The starting design was an antibody Fv directed at an archaeal DUF1922 domain-containing protein, and it sat across the target's cysteine-bearing loops and a neighboring helical face. All structures and binding effects here are model predictions, and none should be taken as an experimental finding.

The target: MTEKKWLIIRCPACNMCFGNRSLSGRCPHCGQRVTDSAEVLGIAKSSSQLRIEVALANTPEDLRGALREKLSKNELLFDEQDTPSPNVLIEMIRRRSDETHSVGRITVNSVLADYHAEMEADGLMERAEQEGLVLRIADGRWQFLE

The starting design: VH: EVQLVESGGGLVKPGGSLKLSCTASGFTFSSYSMSWVRQTPEKRLEWVAFISTDGSYTYYPDTVKGRFTISRDNAENTLYLQMSSLKSEDTAIYYCARRHYATLDYWGLGTTLTVSS VL: DIQMTQSPSSLSASLGGRVTITCKASQDLNAPPAWYQHKPGKGPRLLIHYALLLHPGIPSRFSGSGSGRDYSFSISNLEPEDVATYYCLQMVSGRSFGAGTKLELK

The predicted pose of the binder on its target:
């Protein structure tokens, strides 16, 4: 079992929050070297949780409720421990379609990378074809039917 | 009411120097890190300097590193940008901006620097 | 450094219409970008936090969306005061702005 954890760190120089595996390296915002004295705000069990926690930590307290609500409604920010289902991935790809409701392989791969999905673009879209959700209109190009 | 007022812009020859000031009011200045951001004649916005709340940390992009120095006087609620070895590409409108979490939430009206022969 | 590719560089639209502006980051953003409006003679005005959240006091006809590398900003029901240049800003690694989008009326 490989359980990977992230520290949520506040930079002592610029106060921006960021994630890292350890108290090491440099703040990505200002370049200040991270030391053992940097404040650790918490831990996250996945990169999805980390993105949410860092977003909240970098948001004024009075706006955090609104942000949390928007993030909870956006399934794109799932916990990384729960690999998104193919149906969720296909819906995210549909949202990036052009004016003709079509997508190219580059867009499909971008979505797969964003969600760290270990599958091939052509395999996912073949499944979508088999389920009647898309038509293959050219090599590496698909059009959504709805 | 948060206000940031820049001053000190003008016309300078290449190789010259100029110091910009930004006076802050309506908030606790010492509680905020600050930046200078410039708008070029091509309408690009470029970050040019950062300073921490107590002034202990500063950071610059390579384009101005070694030529520009950001500083602050928290007792006077004033941010400064000392510029030297000025080049024509430094011609821009210079804004001071307040950092609030992951944004620059308040900006001044800007002060114009023109570097020309 | 993270490059923000903003498009289009300019656009022209009718009053009451809708426009959409995009920014694509050169790598995934851990902290989604902010969006700014800029008018000559004034400082930039913060519109959107974290790609999604309207800054207090900003009309709901402004909106933002996106994730990862691809972010969009939209204005619906265009009004004359929306004539401006719009920028995205990332602060994940250093600070970089998109090149800007100049919005004009037809």
């Amino acid at each position: 079992m490989t359980e990977k954890k992230w520290l949520i760190i506040r930079c002592p120089a610029c106060n921006m929050c960021f994630g890292n595996r350890s108290l090491s390296g440099r703040c990505p915002h200002c370049g200040q070297r991270v030391t053992d004295s940097a404040e650790v705000l918490g831990i996250a069990k996945s990169s999805s949780q980390l993105r949410i926690e860092v977003a909240l930590a970098n948001t004024p307290e009075d706006l955090r409720g609104a942000l949390r609500e928007k993030l909870s409604k956006n399934e794109l920010l799932f916990d990384e421990q729960d690999t998104p289902s193919p149906n969720v991935l296909i819906e995210m790809i549909r949202r990036r379609s052009d004016e003709t409701h079509s997508v190219g392989r580059i867009t499909v791969n971008s979505v797969l990378a964003d969600y760290h999905a270990e599958m091939e673009a052509d395999g996912l879209m073949e499944r979508a074809e088999q389920e009647g959700l898309v038509l293959r209109i050219a090599d590496g190009r698909w059009q959504f039917l709805e | 009411e948060v206000q940031l007022v820049e001053s000190g812009g003008g016309l300078v020859k290449p190789g010259g120097s100029l110091k910009l000031s930004c006076t802050a009011s309506g908030f606790t200045f010492s509680s905020y890190s600050m930046s200078w951001v410039r708008q070029t004649p091509e309408k690009r916005l470029e970050w040019v300097a950062f300073i921490s709340t107590d002034g202990s940390y500063t950071y610059y992009p390579d384009t101005v590193k070694g030529r520009f120095t950001i500083s602050r006087d928290n007792a006077e609620n004033t941010l400064y940008l000392q510029m030297s070895s000025l080049k024509s590409e430094d011609t821009a409108i210079y804004y001071c901006a307040r950092r609030h979490y992951a944004t620059l939430d308040y900006w001044g009206l800007g002060t114009t620097l023109t570097v020309s022969s | 450094d993270i490059q923000m590719t903003q498009s289009p560089s300019s656009l022209s639209a009718s009053l009451g219409g809708r426009v959409t502006i995009t920014c694509k980051a050169s790598q995934d953003l851990n902290a989604p970008p902010a969006w700014y409006q800029h008018k000559p003679g004034k400082g930039p005005r913060l519109l959107i936090h974290y790609a999604l959240l309207l800054h207090p006091g900003i009309p709901s006809r402004f909106s933002g969306s996106g994730s990862g590398r691809d972010y969009s900003f939209s204005i619906s029901n265009l009004e004359p005061e929306d004539v401006a240049t719009y920028y995205c800003l990332q602060m994940v690694s250093g600070r970089s702005f998109g090149a800007g989008t100049k919005l004009e009326l037809k």

Numbering runs sequentially along each chain. Binder residues are marked HC (heavy chain) or LC (light chain), and unmarked residues belong to the target.

On the loop side, CDR-H2 lay against Ala13, Cys14 and Gln32, while CDR-L3 hydrogen-bonded to Pro28 and His29. On the helical side, CDR-L2 covered Ala55, Leu63, Ala66 and Leu67. CDR-H3 bridged the two, reaching from Cys14 and Met16 to Asn58, Thr59 and Pro60. Each round modified the best design so far, the incumbent, and was compared with it.

## Round 1: LC Gly94

The first replacement was LC G94H, at a CDR-L3 glycine that shared a backbone hydrogen bond with Pro28. It was expected to leave binding about as it was, and was not kept. The pose shifted, the histidine only grazed His29 and Cys30, and HC Ser52 met Ala13, perhaps offsetting the lost bond.

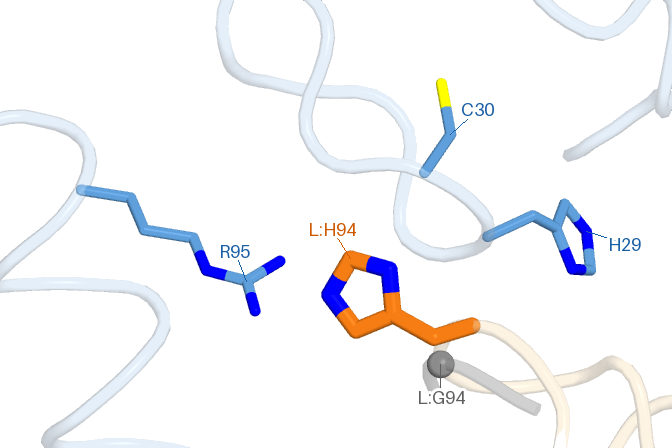
LC G94H near His29 and Cys30, with the old side chain gray, the new one orange and the target blue. These views use one predicted model apiece and draw its polar contacts as dashes; the text counts only contacts that most of the models share.

## Round 2: LC Leu29 and Tyr50

LC L29I changed a CDR-L1 residue that brushed Arg51, and LC Y50R a CDR-L2 ring resting on Ala55, Asn58 and Leu67. The predicted outcome was a large loss of affinity, so the incumbent stayed. No reliable pose emerged. A charge on that largely nonpolar patch was the likelier cause, though this pairing could not establish it.

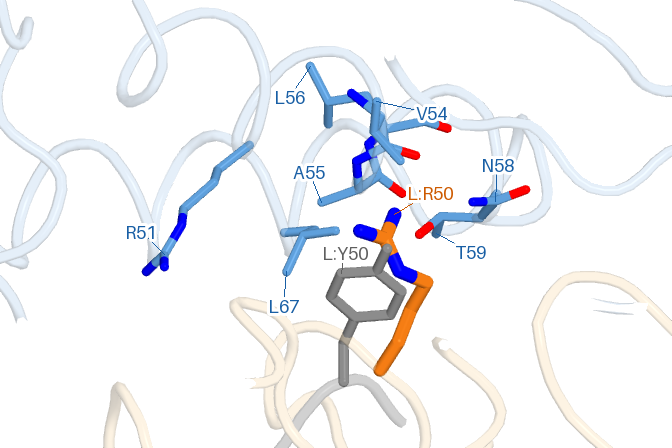
LC Y50R laid onto the earlier pose, near Ala55, Asn58 and Leu67.

## Round 3: HC Ser33

HC S33V replaced a CDR-H1 serine that hardly reached Cys14. Carrying it, the binder was predicted to be stronger, and it became the incumbent. The valine packed against Asn15, its branched side chain probably filling space the serine had left. As the pose shifted, HC Ser52 reached Ala13, HC Tyr57 reached Pro12 and LC His49 reached Pro60, while LC Gly94 lost its bond to Pro28.

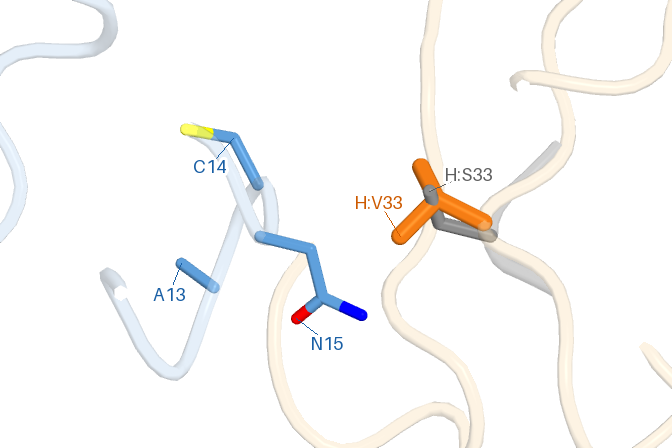
HC S33V beside Ala13, Cys14 and Asn15.

## Round 4: LC His49 and Arg95

LC H49D altered a framework residue lying on Pro60 and Leu63, and LC R95Q a CDR-L3 residue bonded to the His29 backbone. In the model, the pair seemed to hurt badly and was dropped. Neither new residue held a steady contact, the pose moved, and CDR-L2 lost contacts with Leu67 and Lys70. Aspartate plausibly suited the nonpolar surface poorly, but either replacement could have been responsible.

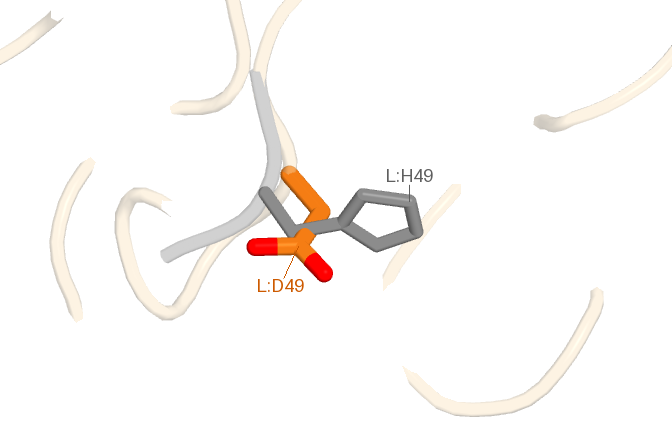
LC H49D, with no target residue close enough to draw.

## Round 5: LC Tyr50

LC Y50F removed the hydroxyl from the ring then touching Ala55 and Leu67. So, variant versus incumbent: predicted binding was about the same, and tyrosine stayed. Phenylalanine kept both contacts and added Leu77, suggesting that the ring mattered more than its hydroxyl.

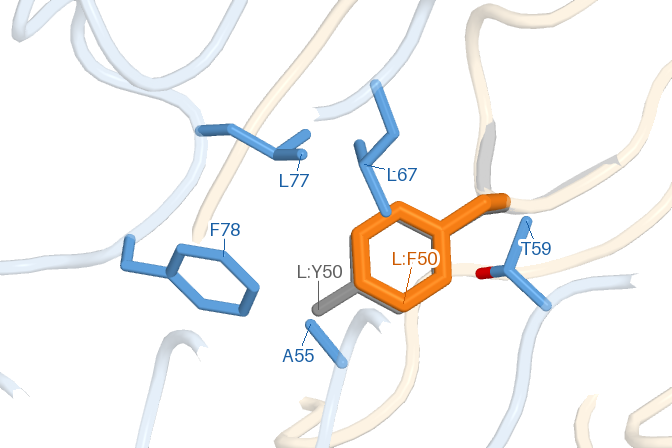
LC Y50F among Ala55, Leu67 and Leu77.

## Round 6: HC Tyr57 and LC Leu53

HC Y57L replaced the CDR-H2 ring on Pro12, Ala13 and Gln32, while LC L53D replaced the CDR-L2 leucine on Ala66, Leu67 and Lys70. Together they were expected to weaken binding severely, and both were discarded. The model found no convincing pose. Burying a carboxylate against the helix would probably be costly, although neither replacement was tested alone.

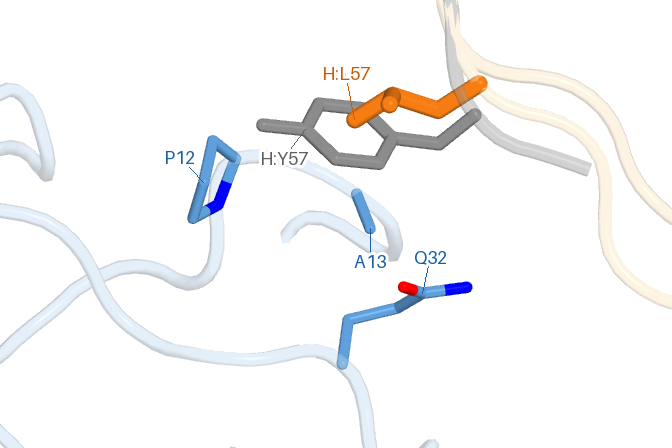
HC Y57L laid onto the earlier pose, beside Pro12, Ala13 and Gln32.

## Round 7: HC Arg99

HC R99Q changed a CDR-H3 arginine that bonded to the Cys14 backbone and leaned on Met16. The prediction was a gain of affinity, making this the new incumbent. Glutamine preserved the bond, LC Met91 took up contact with Met16, and LC Arg95 lost its bond to His29. A shorter, neutral donor may have served here without the cost of burying a charge.

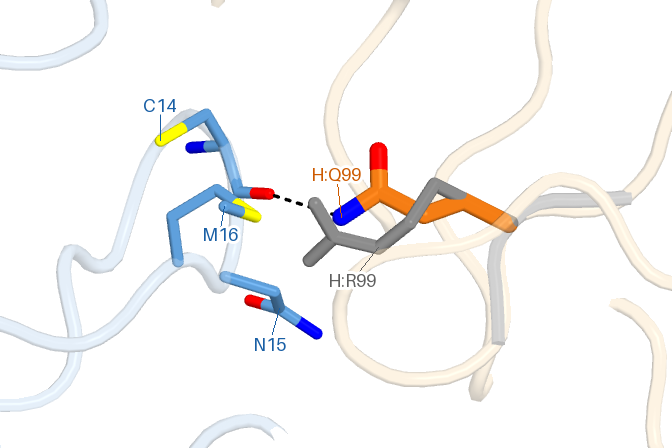
HC R99Q beside Cys14, Asn15 and Met16.

## Round 8: LC Leu29

LC L29I came alone this time, at a position by now lacking steady target contact. With it, the binder was predicted to be about as strong as the incumbent, which remained. Isoleucine made no steady contact either, pointing to LC Y50R as the probable trouble in round 2.

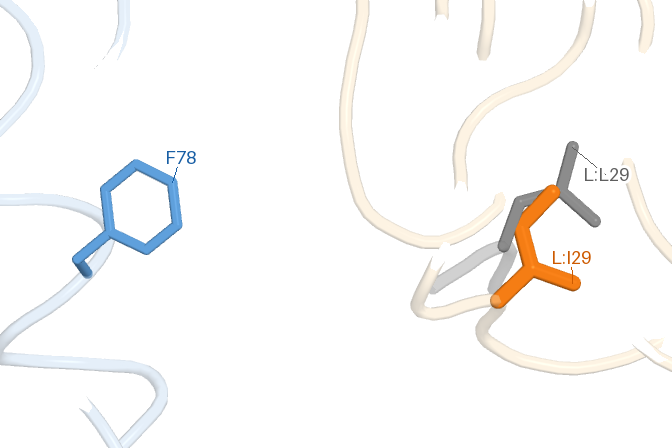
LC L29I with the target's Phe78.

## Round 9: LC Leu52

LC L52S shortened a CDR-L2 residue that lay against Lys70 and Leu76. The change seemed to do little to modelled binding and was set aside. Serine hydrogen-bonded to Lys70, apparently a fair trade for the lost packing.

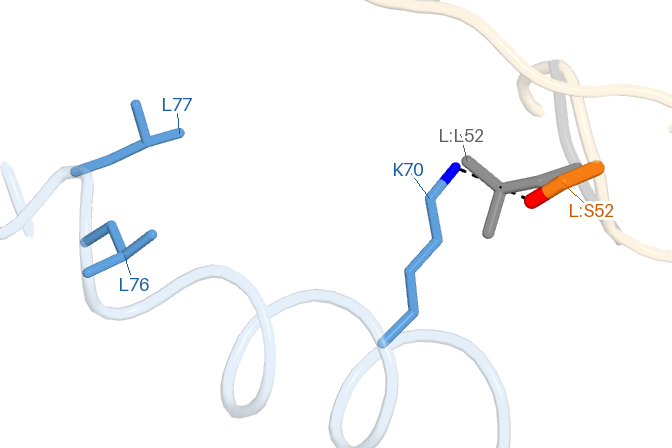
LC L52S near Lys70, Leu76 and Leu77.

## Round 10: HC Tyr57

HC Y57F took the hydroxyl off the ring covering Pro12, Ala13 and Gln32. Set against the incumbent, the variant was computed to bind about equally, so tyrosine remained. All those contacts survived, implying that the hydroxyl contributed little.

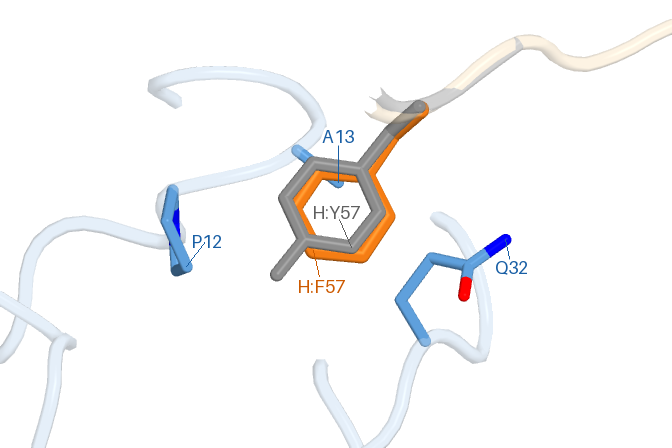
HC Y57F against Pro12, Ala13 and Gln32.

## Round 11: HC Ser31

HC S31T added a methyl group to a CDR-H1 residue that just skimmed Asn15. It was expected to leave binding essentially unchanged, and was not adopted. Although HC Tyr59 picked up Cys30, the threonine had no lasting contact, so the position was probably peripheral.

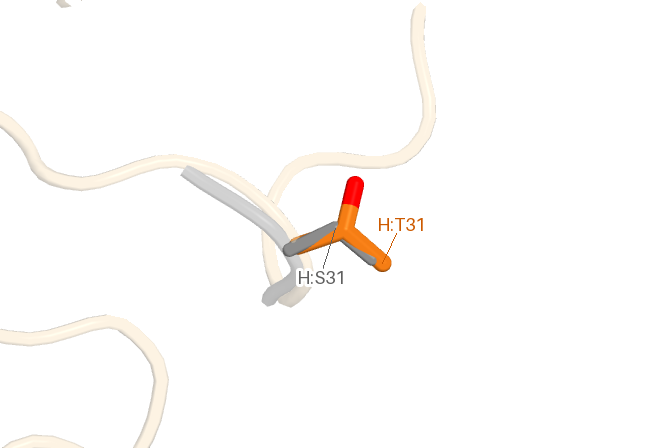
HC S31T, with no target residue near enough to show.

## Round 12: HC Tyr101

HC Y101F altered the CDR-H3 ring lying along Asn58, Thr59 and Pro60. The predicted outcome was no real change in affinity, and the incumbent stood. Phenylalanine covered the same stretch, so here too the ring appeared to be what counted.

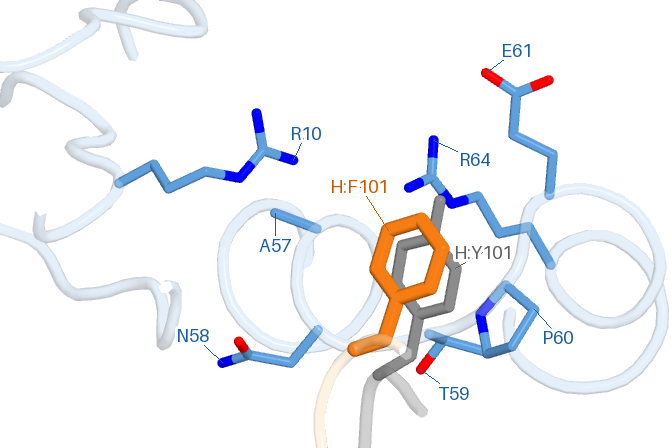
HC Y101F along Asn58, Thr59 and Pro60.

## Round 13: HC Tyr57 and LC Asp28

HC Y57D replaced the ring on Pro12, Ala13 and Gln32, and LC D28E lengthened a CDR-L1 residue without steady contact. Carrying both, the binder was predicted to be weaker, and neither was kept. The glutamate stayed clear of the target, and HC Asp57 touched only Ala13. Losing Pro12 and Gln32 may have mattered, but the replacements were not separated.

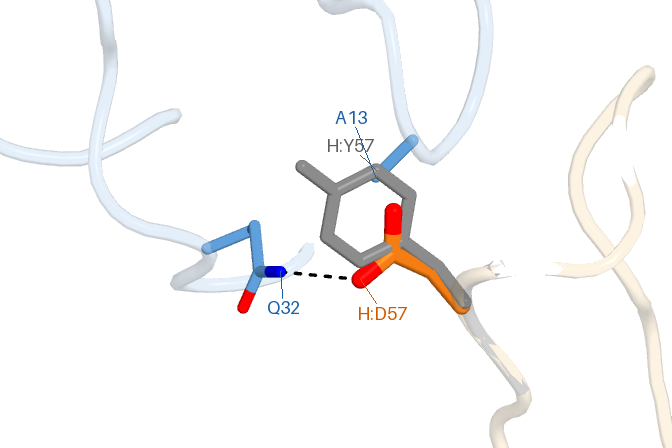
HC Y57D near Ala13 and Gln32.

## Round 14: LC Leu53 and Val92

LC L53V trimmed the leucine on Leu63, Ala66, Leu67 and Lys70, and LC V92S changed a CDR-L3 residue whose backbone bonded to His29. The pair seemed to help predicted binding and became the incumbent. Valine kept the nonpolar contacts but released Lys70, and serine kept the backbone bond. HC Tyr59 newly packed on Ala13 and Cys30 and hydrogen-bonded to Gln32. That closer fit may explain the gain, though neither replacement could be credited alone.

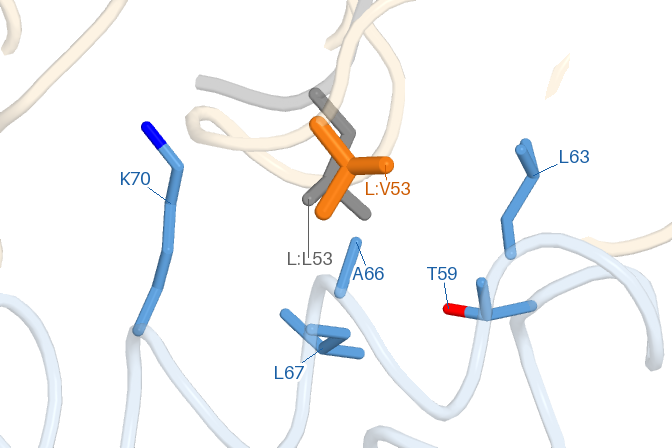
LC L53V facing Leu63, Ala66, Leu67 and Lys70.

## Round 15: LC Ala31

LC A31L enlarged a CDR-L1 residue in faint contact with Met16 and His29. So, against the incumbent, modelled binding came out about level, and alanine stayed. Leucine packed on His29 and Asn58, and HC Phe50 gained Cys30, but HC Ala102 lost Met16 and LC Tyr50 lost Asn58. The added bulk apparently just redistributed contacts.

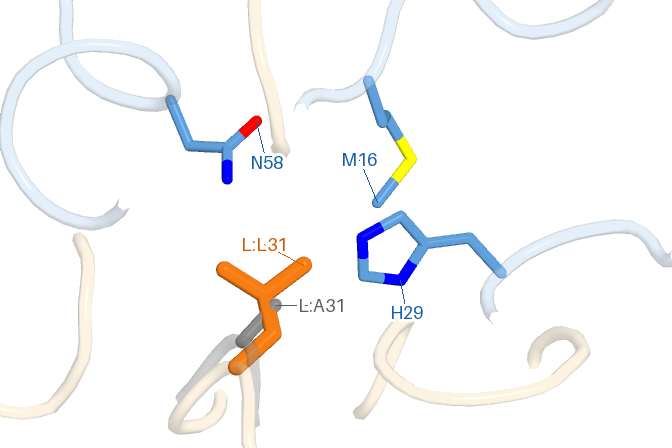
LC A31L among Met16, His29 and Asn58.

## Round 16: HC Tyr57 and LC Leu54

HC Y57D again replaced the ring on Pro12, Ala13 and Gln32, now with LC L54P at a CDR-L2 residue that grazed Leu63. The pair was expected to leave binding much as it was, and the incumbent held. Proline only brushed Leu63 and Lys70. The aspartate touched Ala13 and, unlike in round 13, hydrogen-bonded to Gln32, which perhaps compensated for the ring.

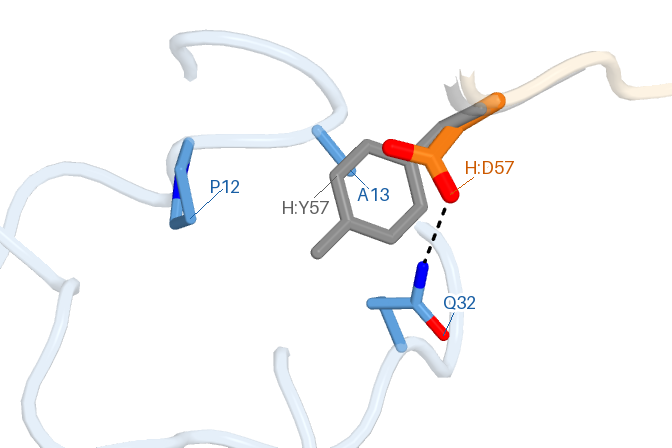
HC Y57D beside Pro12, Ala13 and Gln32.

## The resulting design

The best design came from round 14 and carried HC S33V, HC R99Q, LC L53V and LC V92S. Its interface was modelled with confidence, and it was predicted to bind far better than the start.

Its sequence: VH: EVQLVESGGGLVKPGGSLKLSCTASGFTFSSYVMSWVRQTPEKRLEWVAFISTDGSYTYYPDTVKGRFTISRDNAENTLYLQMSSLKSEDTAIYYCARQHYATLDYWGLGTTLTVSS VL: DIQMTQSPSSLSASLGGRVTITCKASQDLNAPPAWYQHKPGKGPRLLIHYALVLHPGIPSRFSGSGSGRDYSFSISNLEPEDVATYYCLQMSSGRSFGAGTKLELK

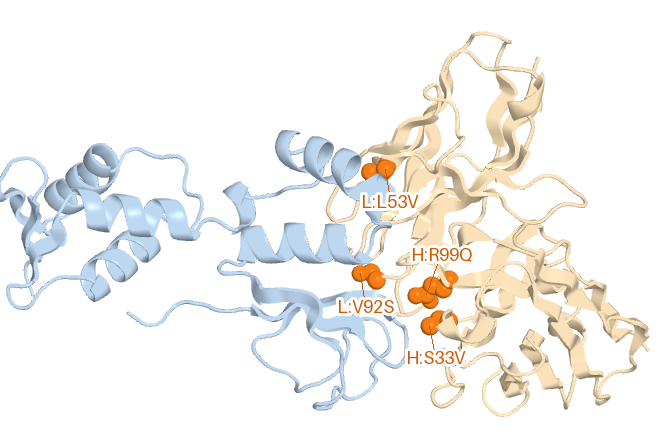
The final complex, with the target pale blue, the binder pale orange and side chains differing from the start as orange spheres.

On the target's loops, the predictions favored a small hydrophobe at HC 33 against Cys14 and Asn15, and a neutral donor at HC 99 for the Cys14 backbone. HC Phe50, Tyr57 and Tyr59 supplied aromatic cover, though the ring at HC 57 appeared negotiable. CDR-L3 held His29 through backbone hydrogen bonds.

Toward the helices, the predictions supported tyrosine or phenylalanine at HC 101 over Asn58 to Pro60 and at LC 50 over Ala55 and Leu67, with a compact nonpolar residue at LC 53 against Leu63, Ala66 and Leu67. Small changes at the periphery offered little. The main thing to avoid was charge against this nonpolar face: every variant placing it at LC 49, 50 or 53 was predicted to bind far worse, although each carried a second replacement.